Designing a nanobody against an IrrE-like domain

A histidine, partway along a helix and one turn from another, is the most distinctive residue of this site. The target is an IrrE N-terminal-like domain-containing protein from Weeksellaceae, possibly just one domain of it. Every structure and outcome here is computed, and none rests on a binding experiment.

Target sequence: MKVNTIKIPIYHGELTMILCENWKEVNEKYSMEISDSSDGVVFTPEKEDGYSEYVVAFNRPPKGFVIAHECVHLVNHIFSDRGIRPDIFNDEPQAYLTGFFFQEIEKFLAN

Starting nanobody: DVQLQASGGGSVQAGGSLRLSCVASQNILIFYTIGWYRQVPGSQRERVALIQDGIKMYAGSVEGRFTISRDNAKNSIYLQMNNLKPEDSAVYYCRAKSGDAYWGQGTQVTVSS

This is the structural model for those sequences.
């Protein structure tokens, strides 16, 4: 499987991006049950030391709408871990971070 | 605040099965990471299984033997524990987390050789 990890700006922590051929490798690595019907997933492996790691994974090159879907989950996990509630009247932090992850995922998939 | 009530612990011979239940005071299944942890005296609580955004994750030591599930209508999560081993003996705690974490009171599981 193809893997790359980047630092998350401002909020800290790391994002690991994964492109695999099927969910078996990811399920075995993280001890998970990802449905074969899933095109993409976001999850947060819990570690004893409290280190913030976020994973976005795809079992085939995703279409843009799948990327966007997973970016929403990713931002929500990051905000939730930090007690940040989205505010529809001040949504630039969510919009910026969503766009950032979309762009980084596209870069990852192109390389 | 979320209130969690865990039950279903007990004593069982190695190779046996138990099913743990955890009932929440409000709907936790859409907005929370929910799961089970266990603790042996003198050790930190360790993750056993959790559900996050519909995805089930397990500790390697219980994979293939334990199954986490949920029932949205009953605001409940469950842990089916099969092929129990003496090293599974611990106090099991359910947890619901969305920013802050909320814990149940624990239920004792004891597995005899």
């Amino acid at each position: 499987m193809k893997v790359n990890t980047i630092k998350i700006p401002i909020y800290h922590g790391e994002l690991t991006m994964i492109l695999c051929e099927n969910w078996k490798e990811v399920n075995e690595k993280y001890s998970m049950e990802i449905s074969d019907s899933s095109d993409g997933v976001v999850f947060t492996p819990e570690k004893e030391d409290g280190y913030s790691e976020y994973v976005v994974a795809f079992n085939r090159p995703p279409k843009g709408f799948v990327i966007a879907h997973e970016c929403v989950h990713l931002v929500n996990h990051i905000f939730s871990d930090r007690g940040i509630r989205p505010d529809i009247f001040n949504d630039e932090p969510q919009a910026y971070l969503t766009g950032f992850f979309f762009q980084e995922i596209e870069k990852f998939l192109a390389n | 605040d979320v209130q969690l009530q865990a039950s279903g612990g007990g004593s069982v011979q190695a190779g046996g099965s138990l099913r743990l239940s955890c009932v929440a005071s409000q709907n936790i299944l859409i907005f929370y990471t929910i799961g089970w942890y266990r603790q042996v005296p003198g050790s930190q609580r360790e993750r056993v299984a959790l559900i996050q955004d519909g995805i089930k994750m397990y500790a390697g030591s219980v994979e293939g033997r334990f199954t986490i599930s949920r029932d949205n209508a009953k605001n409940s999560i469950y842990l089916q524990m099969n092929n129990l081993k003496p090293e599974d003996s611990a106090v099991y705690y359910c947890r619901a987390k969305s920013g802050d974490a909320y814990w149940g009171q624990g239920t004792q599981v004891t597995v005899s050789s």

Numbering is sequential along each chain, with no antibody scheme. Mutations are always in the binder, and each candidate is built on and compared with the incumbent, the best design so far.

What does Tyr58 to Phe do in CDR2? The starting design has no reliable pose, so the old contacts are unknown.

Prediction: binding is unchanged, and the start remains the incumbent. Phe58 lies against target Ser31 and Glu33, with a backbone hydrogen bond to Ser31, but removing the hydroxyl brings no evident benefit.

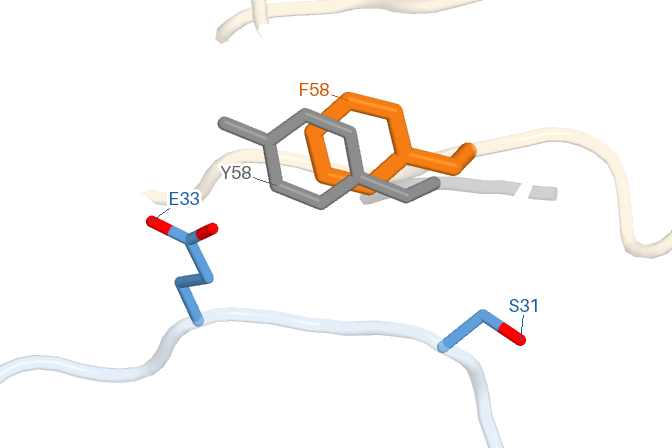
Tyr58 to Phe near target Ser31 and Glu33, with the old side chain gray, the new one orange and target residues blue. Throughout, dashed lines are the polar contacts of just the one model drawn; the discussion ignores those that don't recur across predictions.

How does Gly99 to Val fare in CDR3? Again, no dependable starting contacts can be assigned.

Prediction: the candidate is superior by the score and becomes the incumbent. Val99 rests on target Gly83 and Arg85, probably supplying nonpolar surface that glycine lacks.

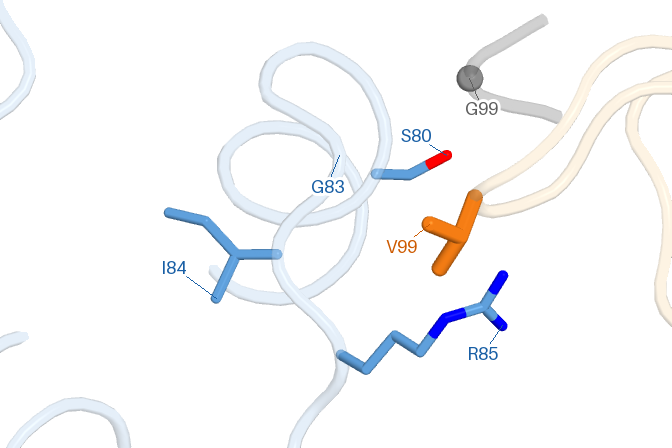
Gly99 to Val beside target Gly83, Ile84 and Arg85.

What follows from Tyr32 to Leu in CDR1? The tyrosine makes no consistent contact with the target.

Prediction: binding is greatly improved, and Leu32 is carried forward with Val99. It packs against Asn76 and His77 on the target helix, although binder Lys97 loses a hydrogen bond to target Ser80. A compact hydrophobic side chain seems to fit where the long ring does not.

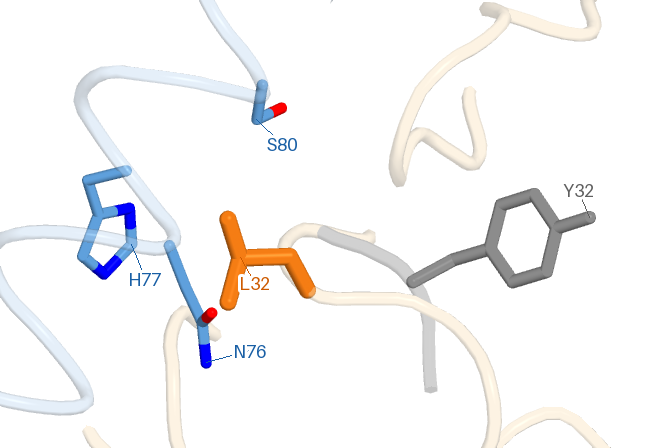
Tyr32 to Leu near target Asn76, His77 and Ser80.

What about Gln52 to Ile in CDR2? The glutamine hydrogen-bonds to the backbone and side chain of target Thr44 and touches His77.

Prediction: this candidate binds more weakly, so the incumbent stays. Ile52 meets target Phe43 instead, and that hydrophobic contact apparently cannot replace the amide's hydrogen bonds.

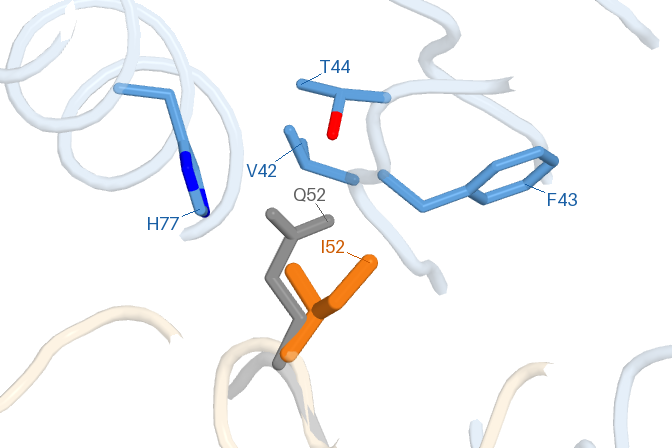
Gln52 to Ile near target Phe43, Thr44 and His77.

What happens with Tyr58 to Glu? In the incumbent, the tyrosine pairs its backbone with target Ser31, and both touches and hydrogen-bonds to target Glu33.

Prediction: binding is reduced, and Tyr58 stays. The pose shifts, so that binder Glu58 pairs with the backbone of target Glu33, binder Lys56 moves from Glu33 to Ser35, and binder Gln52 trades Thr44 for Val42. Losing the ring and bringing an acid near an acid may both contribute.

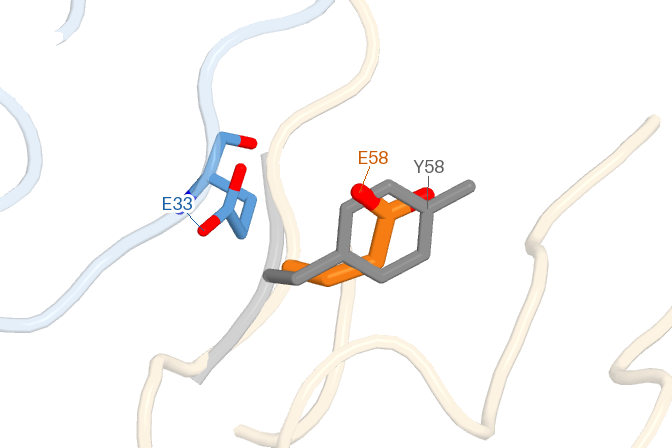
Tyr58 to Glu near target Glu33, with the old binder laid onto the new pose.

How does Lys56 to Asn compare? This CDR2 lysine lies along target Glu33, and their backbones are hydrogen-bonded.

Prediction: the candidate is expected to be a much weaker binder and is dropped. Asn56 only grazes Glu33, and binder Gln52, Tyr58 and Glu63 also lose hydrogen bonds. The long, positive side chain probably helps hold this stretch against the acidic target loop.

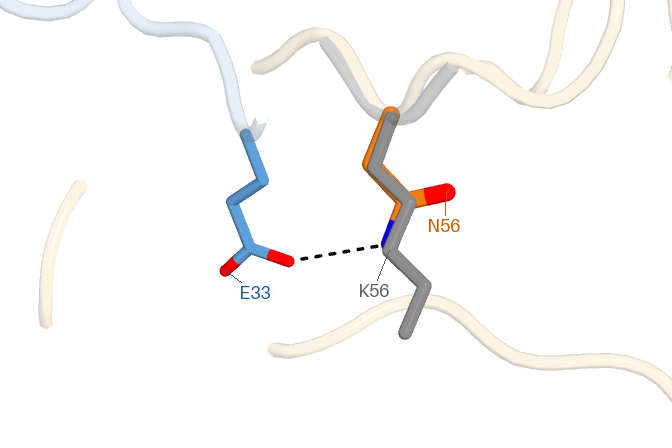
Lys56 to Asn beside target Glu33.

What is the effect of Ser98 to Lys in CDR3? The serine's backbone hydrogen-bonds to target Ser80.

Prediction: the candidate is inferior by the score, and Ser98 is retained. The backbone bond survives, so the contacts do not explain the decline.

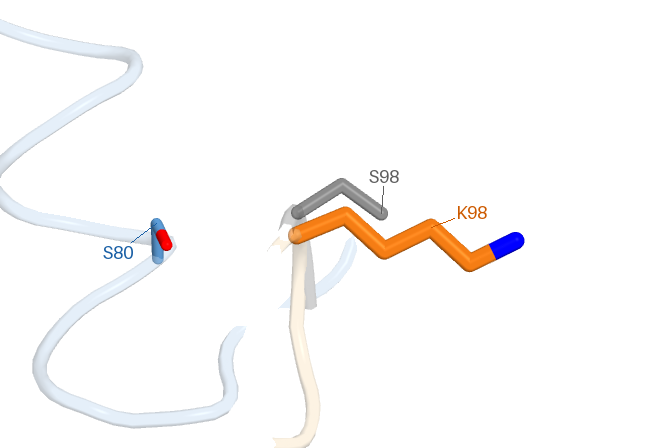
Ser98 to Lys beside target Ser80.

Where does Val99 to Phe lead? The valine sits on target Gly83 and Arg85.

Prediction: binding is about the same, leaving Val99 in place. The ring covers target Ile84, Arg85 and Pro86 but leaves Gly83, apparently an even exchange.

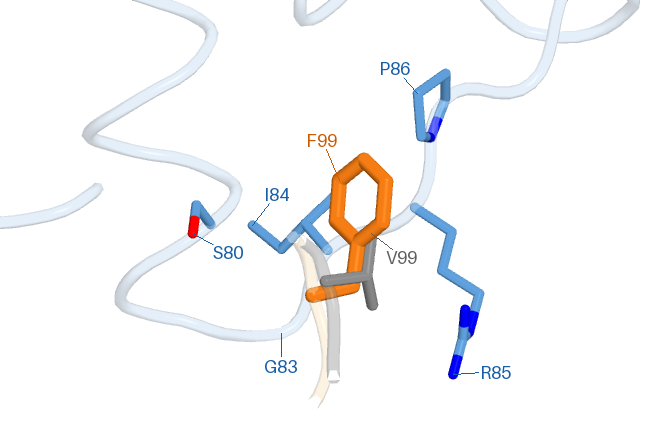
Val99 to Phe by the target loop from Gly83 to Pro86.

And Val99 to Tyr, starting from those same contacts with Gly83 and Arg85?

Prediction: the candidate is level with the incumbent, which stands. Tyr99 spreads over target Phe79, Ser80, Ile84, Arg85 and Pro86. Valine seems to collect whatever benefit this patch offers, since wider coverage adds nothing.

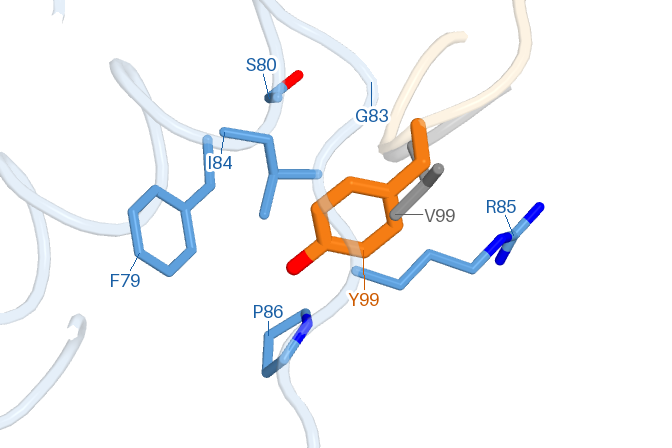
Val99 to Tyr near target Phe79, Ser80, Ile84, Arg85 and Pro86.

What comes of Lys97 to Glu in CDR3? The lysine donates a hydrogen bond to the backbone of target Ser80.

Prediction: binding is sharply reduced, and the lysine stays. Glu97 finds a hydrogen bond to Ser80 but sits close to target Asp81, where repulsion between negative charges is the likely cost.

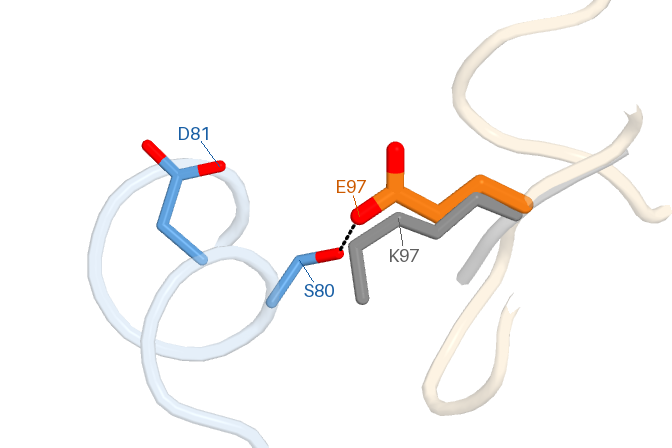
Lys97 to Glu beside target Ser80 and Asp81.

How does Leu32 to Thr turn out? The leucine nestles against target Asn76 and His77.

Prediction: the candidate binds more weakly and is set aside. Thr32 hardly reaches His77, and binder Asp53 loses its packing on target His73. Gains elsewhere, including a salt bridge from binder Lys97 to target Asp81, do not compensate. Threonine is probably too short and polar, just as tyrosine seems too large.

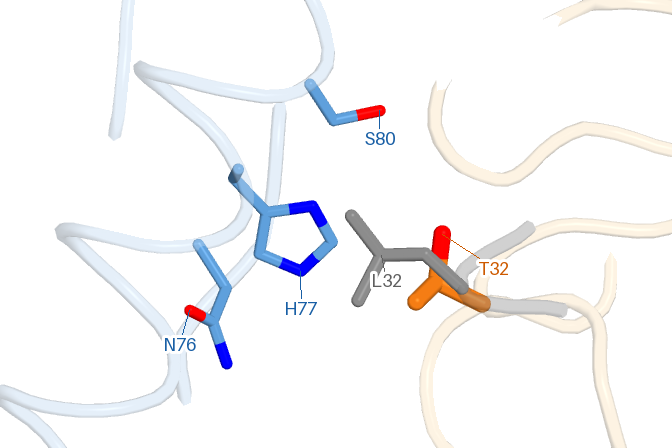
Leu32 to Thr near target Asn76, His77 and Ser80.

What does Tyr58 to Leu change? The tyrosine has its backbone bond to target Ser31, plus packing and a hydrogen bond with Glu33.

Prediction: the candidate is far inferior by the score, so Tyr58 remains. Leu58 keeps only the backbone bond, which suggests that the ring's hold on Glu33 matters. The hydroxyl's share is uncertain, because phenylalanine was compared only with the poorly posed start.

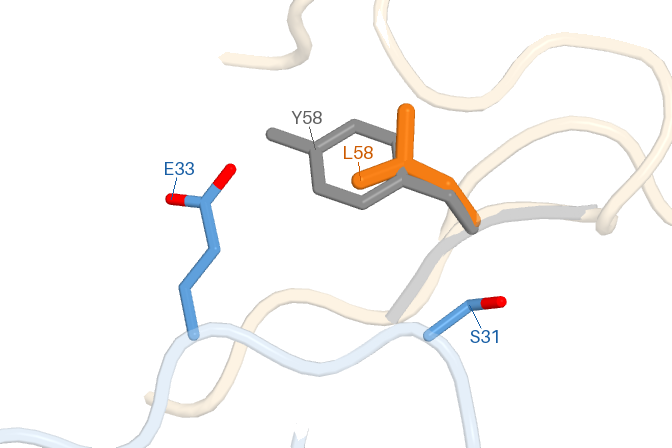
Tyr58 to Leu near target Ser31 and Glu33.

How does Ala101 to Ser fare in CDR3? The alanine has no lasting contact with the target.

Prediction: binding is unchanged, and Ala101 is kept. Serine also stays clear of the target, presumably leaving its hydroxyl no partner there.

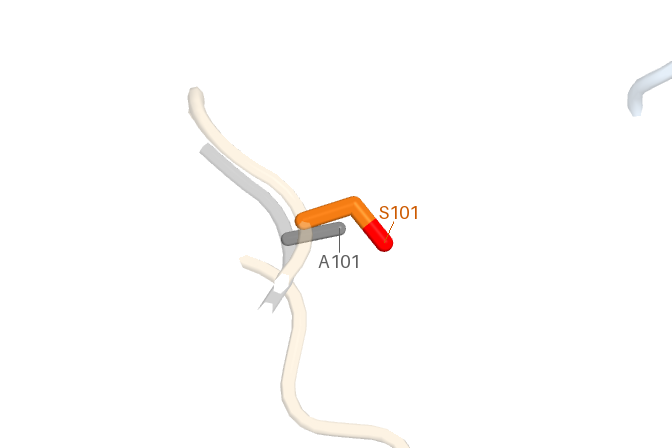
Ala101 to Ser, with no target residue close enough to be drawn.

What about Asp53 to His in CDR2? The aspartate touches target His73 and hydrogen-bonds to His77.

Prediction: the candidate binds more tightly, and His53 joins Leu32 and Val99 in the new incumbent. It packs against and hydrogen-bonds to both target histidines, while binder Met57 gains contact with target Thr44. Imidazole likely suits this spot by combining a flat face with hydrogen-bonding nitrogens.

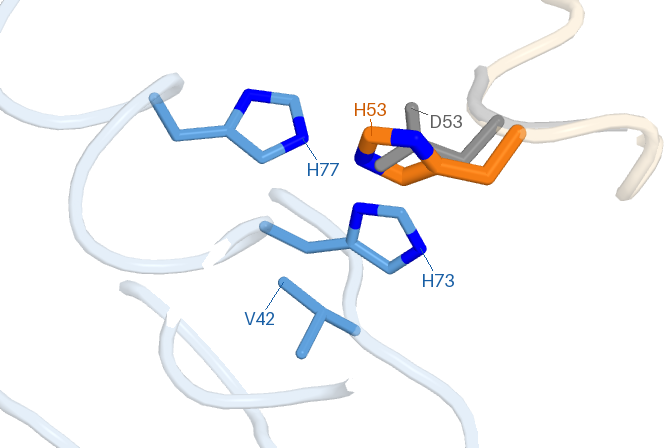
Asp53 to His near target Val42, His73 and His77.

What happens with Ser98 to Asp? The serine still holds target Ser80 through its backbone.

Prediction: the score is much the same, and the incumbent holds. The backbone bond persists. Binder Arg47 exchanges its salt bridge to target Glu46 for a hydrogen bond to Thr44, binder Val99 reaches Ile84, and binder His53 loses its hydrogen bond to His73. These shifts may cancel.

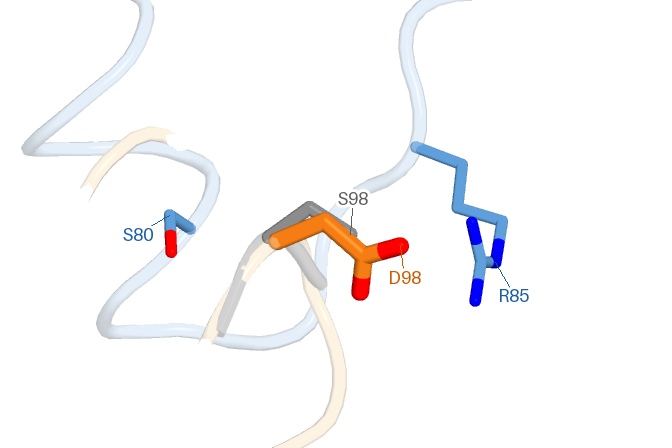
Ser98 to Asp near target Ser80 and Arg85.

What is the effect of His53 to Lys? The histidine packs and hydrogen-bonds with target His73 and His77.

Prediction: a weaker binder is expected, so His53 stays. Lys53 merely brushes the histidines, and binder Leu32, Arg47 and Met57 each lose a contact. A flexible, positive chain seems a poor substitute for the ring.

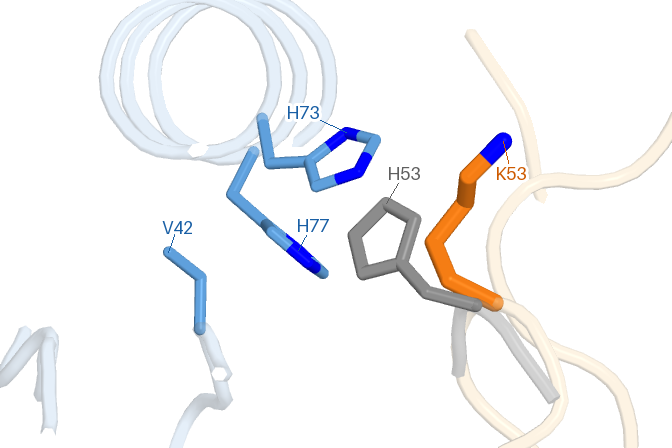
His53 to Lys near target Val42, His73 and His77.

The best design overall carries Tyr32 to Leu, Asp53 to His and Gly99 to Val. It is predicted to bind far more tightly than the start, though its modelled interface has only moderate confidence.

Final nanobody: DVQLQASGGGSVQAGGSLRLSCVASQNILIFLTIGWYRQVPGSQRERVALIQHGIKMYAGSVEGRFTISRDNAKNSIYLQMNNLKPEDSAVYYCRAKSVDAYWGQGTQVTVSS

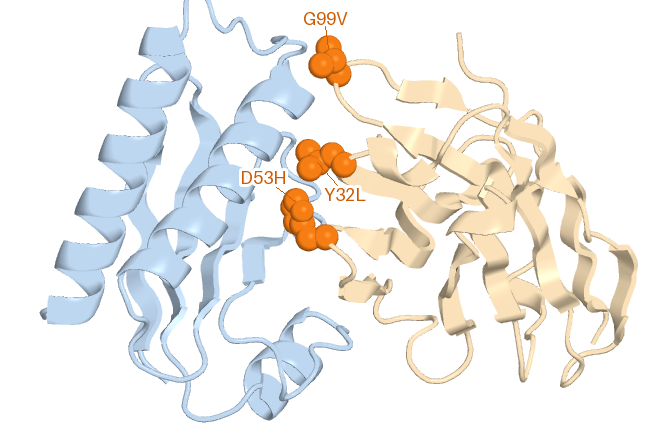
The final complex, with the target pale blue, the binder pale orange and side chains that differ from the start as orange spheres.

Against the target helix bearing His73, Asn76 and His77, the predictions favor a medium-sized hydrophobic side chain at binder position 32 and a histidine at 53. Along the target's Ser31 to Glu33 loop, they favor backbone pairing supported by binder Lys56 and Tyr58, while target Thr44 is better served by the amide of binder Gln52 than by isoleucine. Binder position 97 prefers a positive charge near target Ser80 and Asp81, and valine at 99 is enough for the Arg85 loop. Binder Arg47 and Asp100 form modelled salt bridges with target Glu46 and Arg85, respectively, but their worth is untested.

The predictions argue against glutamate at binder positions 58 and 97, lysine at 53 and 98, asparagine at 56, leucine at 58, and tyrosine or threonine at 32. Aromatic bulk at 99 brings no predicted gain.